Our target is the UPF0147 protein AF_2370.1 from Archaeoglobus fulgidus: MRSMAKKGLEEVLETLDRIIHDETVPRNVRRVASEIKEKLTTTDEVSLEAASAISVLEDISADPNLPMHVRTMIWNLTSQLERISVE

Our starting design is a 75-residue minibinder: MTPEDLRIVRELLDKVLEAYNETAPIRREYRNKLRASSSGENKATYRAILEILHSIIDGLNAAAIVLNELIEAAD

This is the structural model for those sequences.
């Protein structure tokens, strides 16, 4: 069990909570973040679930109408997930 | 901030978005290579490339945040 993997997951969960409770974030994005959080907390294979979450977030961030501040939050979350997806 | 400065800031943000969109698929490719690899030497190479890509993308994200804040302050 690697300390960096556990710390990485804690950072992801913290970022997801921030997104879920931020009313400036569109409802569909907050719903996706909530679903990702539930899957990450119930999975036996965190790295595989992180890779699945990245795919979903990449689809969301392809929307050219996404507010920029939300886009940068998703970019940050994606970067955190990328790191744990290979640990 | 002058109108010319704002035009430059908007142009820089566009370039950051373009760079992100060009780099993210490469990050995805090397993540997939790392996950699929059974070779320890290949894994080490893919991890090194991924660390470079993470650094680039973190820098692009940091730039996007500041550029967007400047644009919003001008509105």
């Amino acid at each position: 069990m690697r300390s960096m993997a556990k710390k990485g997951l804690e950072e992801v969960l913290e970022t997801l909570d921030r997104i879920i409770h931020d009313e400036t974030v569109p409802r569909n994005v907050r719903r996706v973040a909530s679903e990702i959080k539930e899957k990450l907390t119930t999975t036996d294979e965190v790295s595989l679930e992180a890779a699945s979450a990245i795919s979903v977030l990449e689809d969301i961030s392809a929307d050219p109408n996404l507010p920029m501040h939300v886009r940068t939050m998703i970019w940050n979350l994606t970067s955190q997930l990328e790191r744990i997806s290979v640990e | 901030m002058t109108p010319e400065d704002l035009r430059i800031v908007r142009e820089l943000l566009d370039k950051v978005l373009e760079a992100y969109n060009e780099t993210a698929p490469i990050r995805r490719e090397y993540r997939n290579k790392l996950r699929a690899s059974s070779s320890g030497e290949n894994k080490a190479t893919y991890r090194a490339i991924l660390e470079i890509l993470h650094s680039i993308i973190d820098g692009l994200n940091a730039a996007a945040i500041v550029l967007n804040e400047l644009i919003e302050a001008a509105d």

The site is a helical surface. At one end, target Met68 and Trp75 meet Leu13, Leu17 and Tyr20 of the binder's first helix. Further along, that helix offers arginines to target Glu58 and Glu82, and Leu34 to target Val86. The binder's second helix runs past target Arg83, Ser79 and Thr72.

All the structures and outcomes here are computed predictions, with no experiment behind them. Each variant makes two replacements in the running best binder and is compared with it.

We begin with Leu13 to Met and Arg35 to Gly, and the variant underperforms in silico. Methionine keeps leucine's contact with target Met68, but glycine cannot supply arginine's hydrogen bond to the backbone of target Ser85. That loss is the likelier cause, and we keep the starting design.

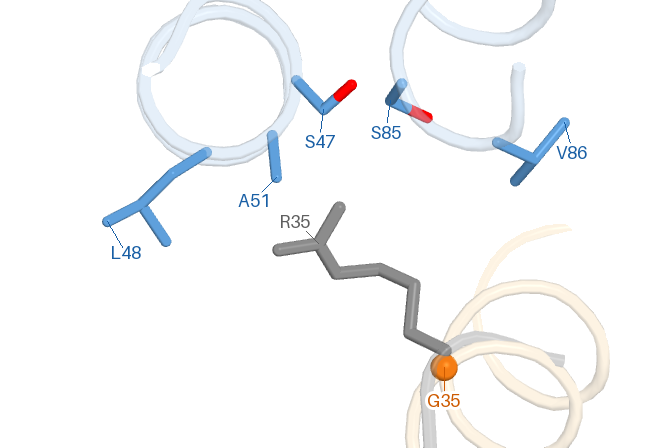
Arg35 to Gly near target Ser47 and Ser85, with the old side chain in gray, the new in orange and the target in blue. Dashes in these pictures mark polar contacts in a single prediction; some don't hold up in repeat predictions, and the text doesn't count them.

With Tyr20 to Leu and Arg28 to His, the modelled interaction gets much weaker. Leucine still reaches target Trp75, though without an aromatic ring, and histidine reduces the salt bridge with target Glu58 to a hydrogen bond. The binder also shifts, breaking the salt bridge from its Arg31 to target Glu82.

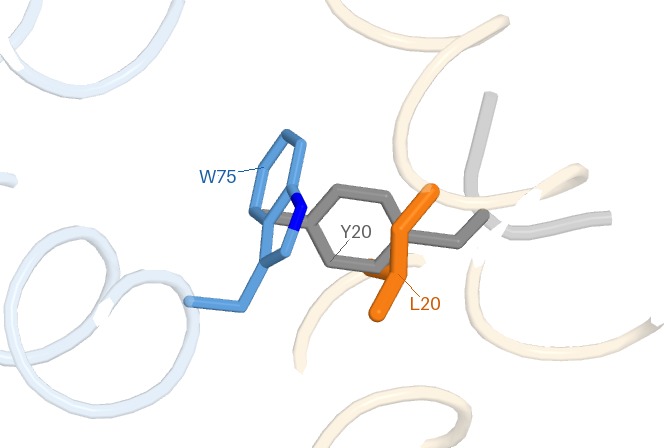
Tyr20 to Leu beside target Trp75.

Tyr20 to Val with Leu50 to Val underperforms by a wide margin in silico. The binder cannot be placed reliably, so we have no new contacts to read. Since Leu50 has no stable partner to lose, suspicion falls on removing the tyrosine from target Trp75.

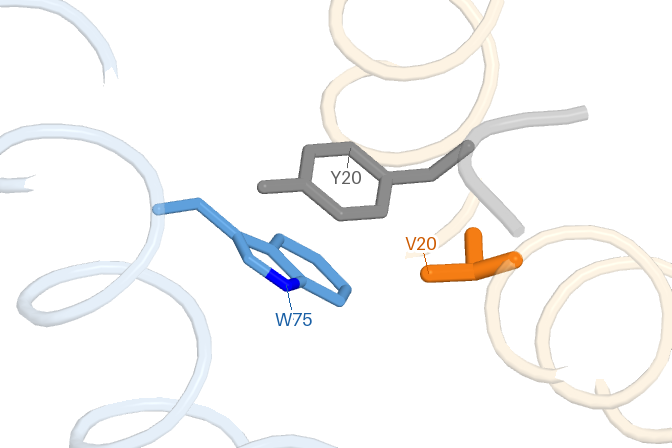
Tyr20 to Val beside target Trp75.

Asn21 to Tyr and Ile65 to Thr leave the modelled interaction about the same. The tyrosine takes an idle position and reaches target Ser61, Ala62, Arg71 and Trp75. But threonine only grazes target Thr72, where isoleucine sits snugly, and binder His54 and Asp58 let go of target Arg83. Gains and losses may cancel.

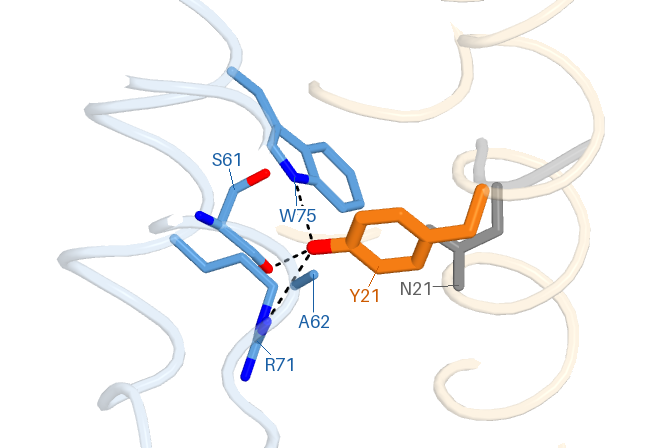
Asn21 to Tyr among target Ser61, Ala62, Arg71 and Trp75.

Now take Leu50 to Phe with Ile65 to Thr: this variant outperforms the start in silico. Where leucine makes no lasting contact, the larger ring extends from the second helix to target Glu82 and Val86. Thr65 again sits loosely, so the added nonpolar coverage from phenylalanine is the probable benefit. Both replacements enter the running best.

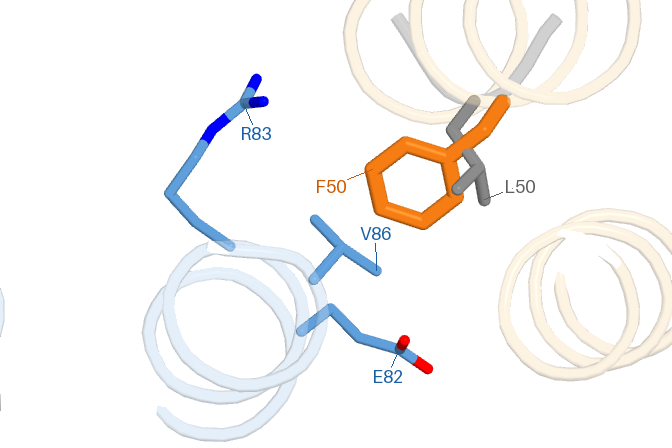
Leu50 to Phe near target Glu82, Arg83 and Val86.

After Asp14 to Ala and Leu17 to Ser, the modelled interaction gets slightly stronger. Position 14 stays out of contact, and serine largely gives up leucine's hold on target Met68 and Trp75. The gain may be indirect, since on the second helix binder Ala64 and Asn68 now engage target Thr72. We carry both replacements forward.

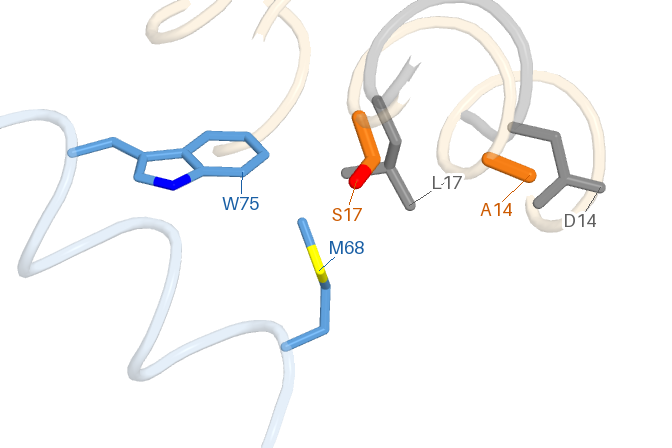
Leu17 to Ser and Asp14 to Ala, with target Met68 and Trp75.

Asn61 to Ile with Asp75 to Gln slightly outperforms the running best in silico. Isoleucine gives up asparagine's hydrogen bonds to target Ser79 and the Trp75 backbone, yet stays against target Trp75 and Asn76. A hydrocarbon side chain plausibly suits that large ring. The binder's own position 75, at its tail, has no regular partner either way. This becomes the running best.

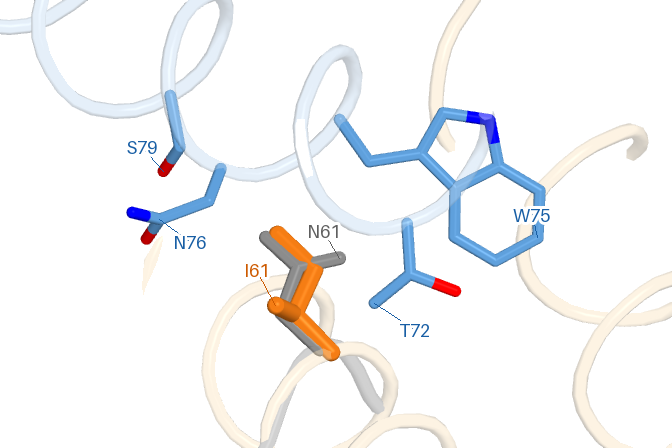
Asn61 to Ile near target Trp75, Asn76 and Ser79.

Ser17 to Trp and Arg35 to Trp make the modelled interaction weaker. Trp17 spreads over target Met68, Arg71 and Trp75, while Trp35 covers target Ser47, Leu48 and Ala51. However, arginine's hydrogen bond to target Ser47 disappears, and binder Arg47 comes close to the like-charged target Arg83. Those costs may outweigh the extra surface.

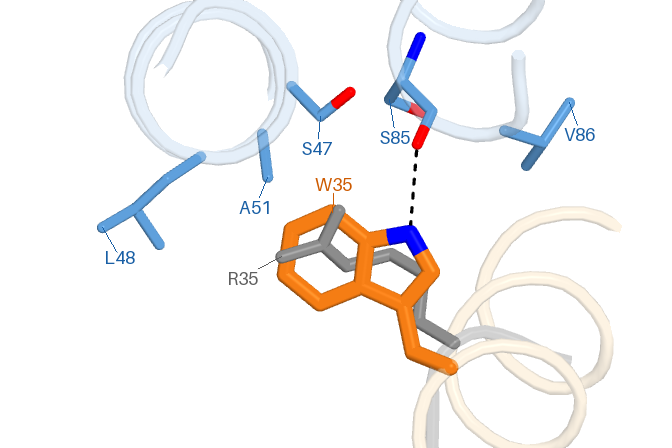
Arg35 to Trp among target Ser47, Leu48, Ala51 and Ser85.

A variant with Ser17 to Asp and Leu53 to Ala comes out about level in silico. Aspartate rests against target Trp75, which serine merely brushes, and position 53 stays off the interface. Binder Arg31 gains a salt bridge to target Glu58 but fits less closely against Glu82. We keep neither replacement.

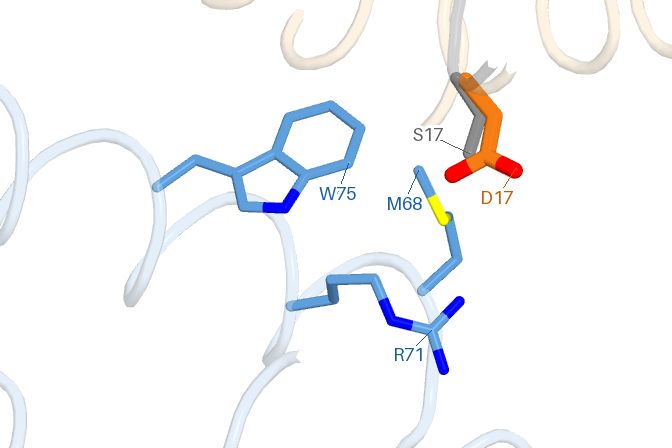
Ser17 to Asp near target Met68, Arg71 and Trp75.

Next come Arg35 to Tyr and Ile61 to Leu, which underperform in silico. Tyrosine loses arginine's hydrogen bonds to target Ser47 and Ser85 and finds nothing in return. Leucine keeps isoleucine's neighbours, so position 35 is the more visible problem, although leucine's different shape could contribute.

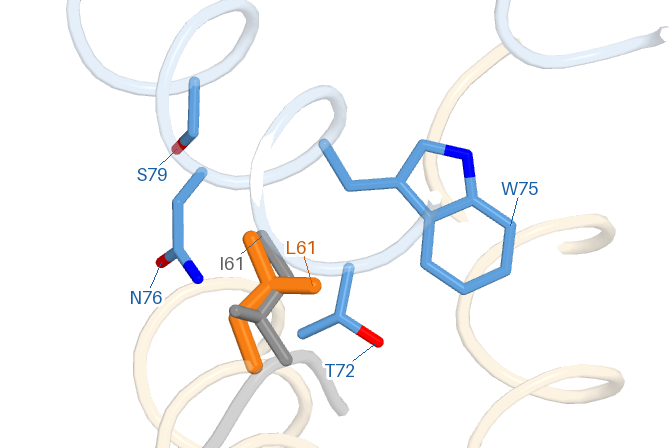
Ile61 to Leu beside target Trp75 and Asn76.

With Arg31 to Ile and His54 to Asp, the modelled interaction weakens. Isoleucine still meets target Glu82 and Val86, but it cannot form the salt bridge to Glu82 and no longer reaches target Ile54. Aspartate exchanges histidine's close fit against target Ser79 and Arg83 for a salt bridge to Arg83, apparently too little to compensate.

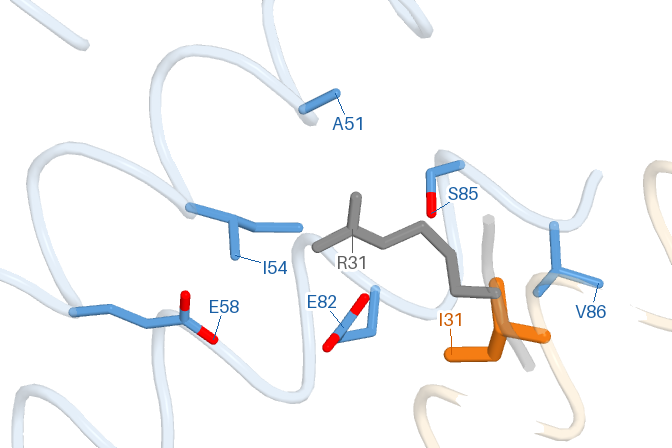
Arg31 to Ile among target Ile54, Glu82 and Val86.

His54 to Asn and Glu72 to Gln make little difference in silico. Asparagine keeps contact with target Arg83, whose salt bridge passes from binder Glu51 to binder Asp58, perhaps an even trade. Binder position 72 is unengaged before and after, and the running best stands.

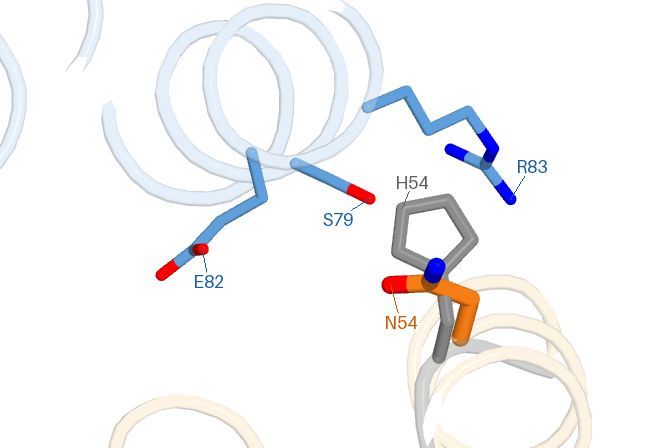
His54 to Asn near target Ser79, Glu82 and Arg83.

For His54 to Met with Asp58 to His, the modelled interaction is essentially unchanged. Methionine stays against target Arg83, while both positions lose touch with target Ser79. Aspartate's hydrogen bond to that serine therefore looks dispensable, though neither replacement is adopted.

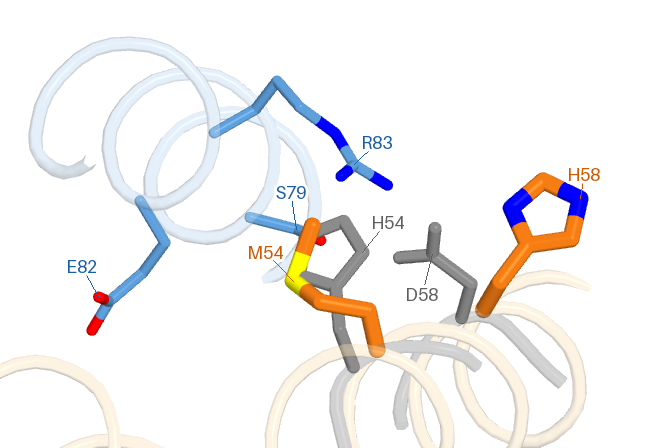
His54 to Met and Asp58 to His, with target Ser79 and Arg83.

Tyr20 to Leu with Arg27 to Ser underperforms heavily in silico. Leucine again puts a smaller, nonaromatic surface against target Trp75. Serine manages a hydrogen bond to target Glu82, but that glutamate loses its salt bridges from both binder Arg27 and Arg31. Two parts of the interface change together, so we cannot apportion the damage.

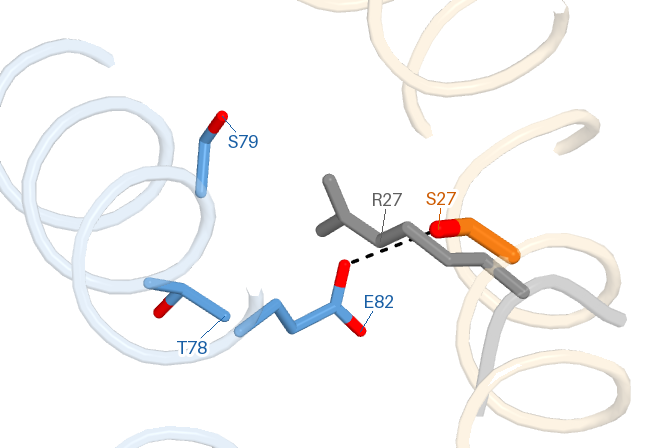
Arg27 to Ser near target Thr78, Ser79 and Glu82.

When we move to Ile61 to Asp and Glu72 to Tyr, the modelled interaction gets far weaker. The tyrosine finds no lasting partner, and aspartate lies against target Trp75 and Asn76 just as isoleucine does. The likely explanation is chemical: a carboxylate pays heavily for leaving water unless a suitable partner awaits it.

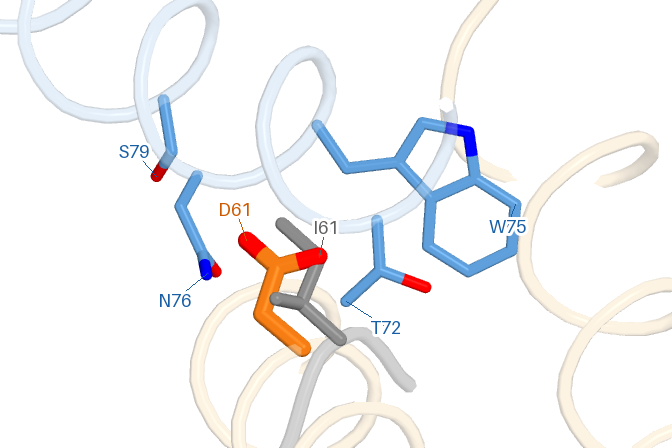
Ile61 to Asp beside target Trp75 and Asn76.

The variant carrying Tyr20 to Ile and Asp58 to Thr underperforms in silico. Isoleucine still touches target Trp75, and threonine drops the hydrogen bond to target Ser79. We have already seen that bond go at no evident cost, which points to the missing aromatic ring.

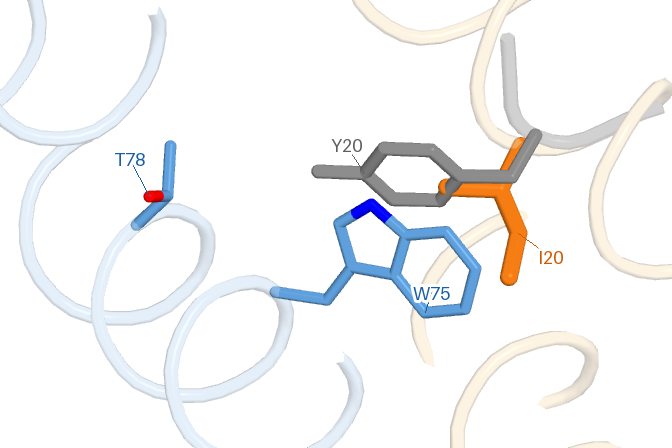
Tyr20 to Ile near target Trp75 and Thr78.

Leu34 to Trp and Ile61 to Leu weaken the modelled interaction. Both positions keep their partners, but binder Arg31 loses target Val86 and its salt bridge to target Glu82. The bulky tryptophan, also on Val86, may crowd it out, though Leu61 is not cleared of blame.

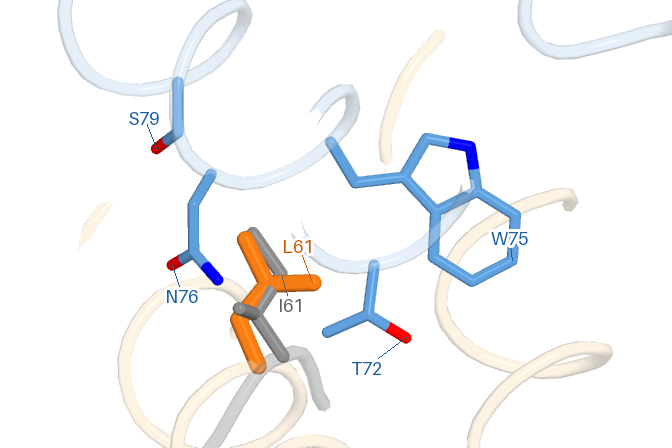
Ile61 to Leu among target Thr72, Trp75, Asn76 and Ser79.

With Arg28 to Asn and Arg31 to His, the design underperforms in silico. Salt bridges to target Glu58 and Glu82 give way to hydrogen bonds with target Glu58 and Ser85. Shorter, largely neutral side chains seem a poorer match for this acidic patch.

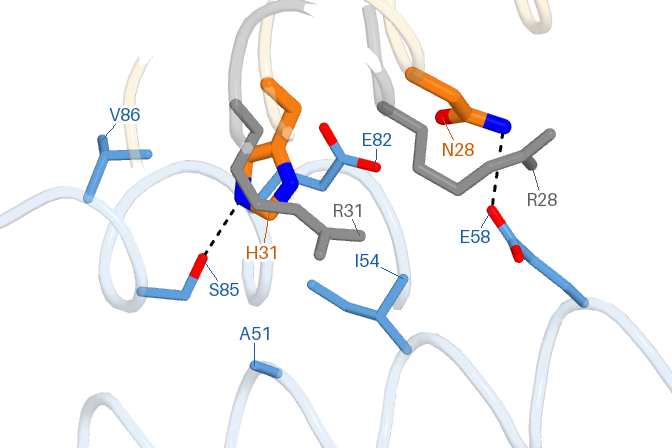
Arg31 to His and Arg28 to Asn, with target Glu58, Glu82 and Ser85.

Under Gly40 to Ser and Ala74 to Ser, the modelled interaction holds about steady. One sits in the loop between the helices and the other at the end of the second helix. Neither position engages the target before or after, and the running best stays.

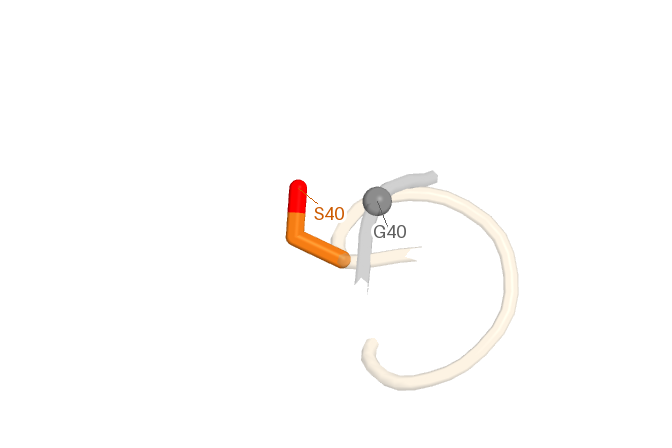
Gly40 to Ser, with no target residue near enough to show.

That leaves us with the best design overall: MTPEDLRIVRELLAKVSEAYNETAPIRREYRNKLRASSSGENKATYRAIFEILHSIIDGLIAAATVLNELIEAAQ

It carries Asp14 to Ala, Leu17 to Ser, Leu50 to Phe, Asn61 to Ile, Ile65 to Thr and Asp75 to Gln, and it far outperforms the start in silico.

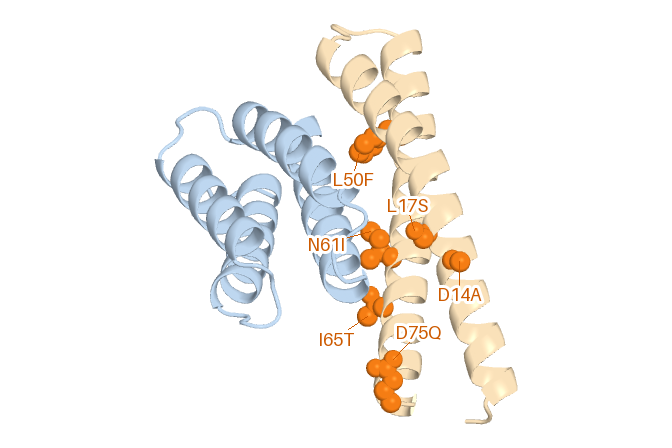
The final complex, with the target in pale blue, the binder in pale orange and side chains that differ from the start as orange spheres.

So what does this target want? Because replacements come in pairs, the role of any single residue remains an inference. Around target Trp75, the predictions favor an aromatic Tyr20 and a nonpolar Ile61 on the binder. Around target Val86 they favor binder Phe50, alongside a modestly sized Leu34. They also favor long, positive arginines at binder positions 27, 28 and 31 for target Glu58 and Glu82, and another at 35 to donate hydrogen bonds to target Ser47 and Ser85.

Binder positions 54 and 58 appear more forgiving, and a small polar residue suffices at 17. The predictions argue against an aliphatic residue at 20, a negative charge at 61 and stripping out those arginines. Variants with leucine at 61 or tryptophan at 17, 34 or 35 also fall behind, so added bulk looks most useful where it reaches the target without displacing a polar contact.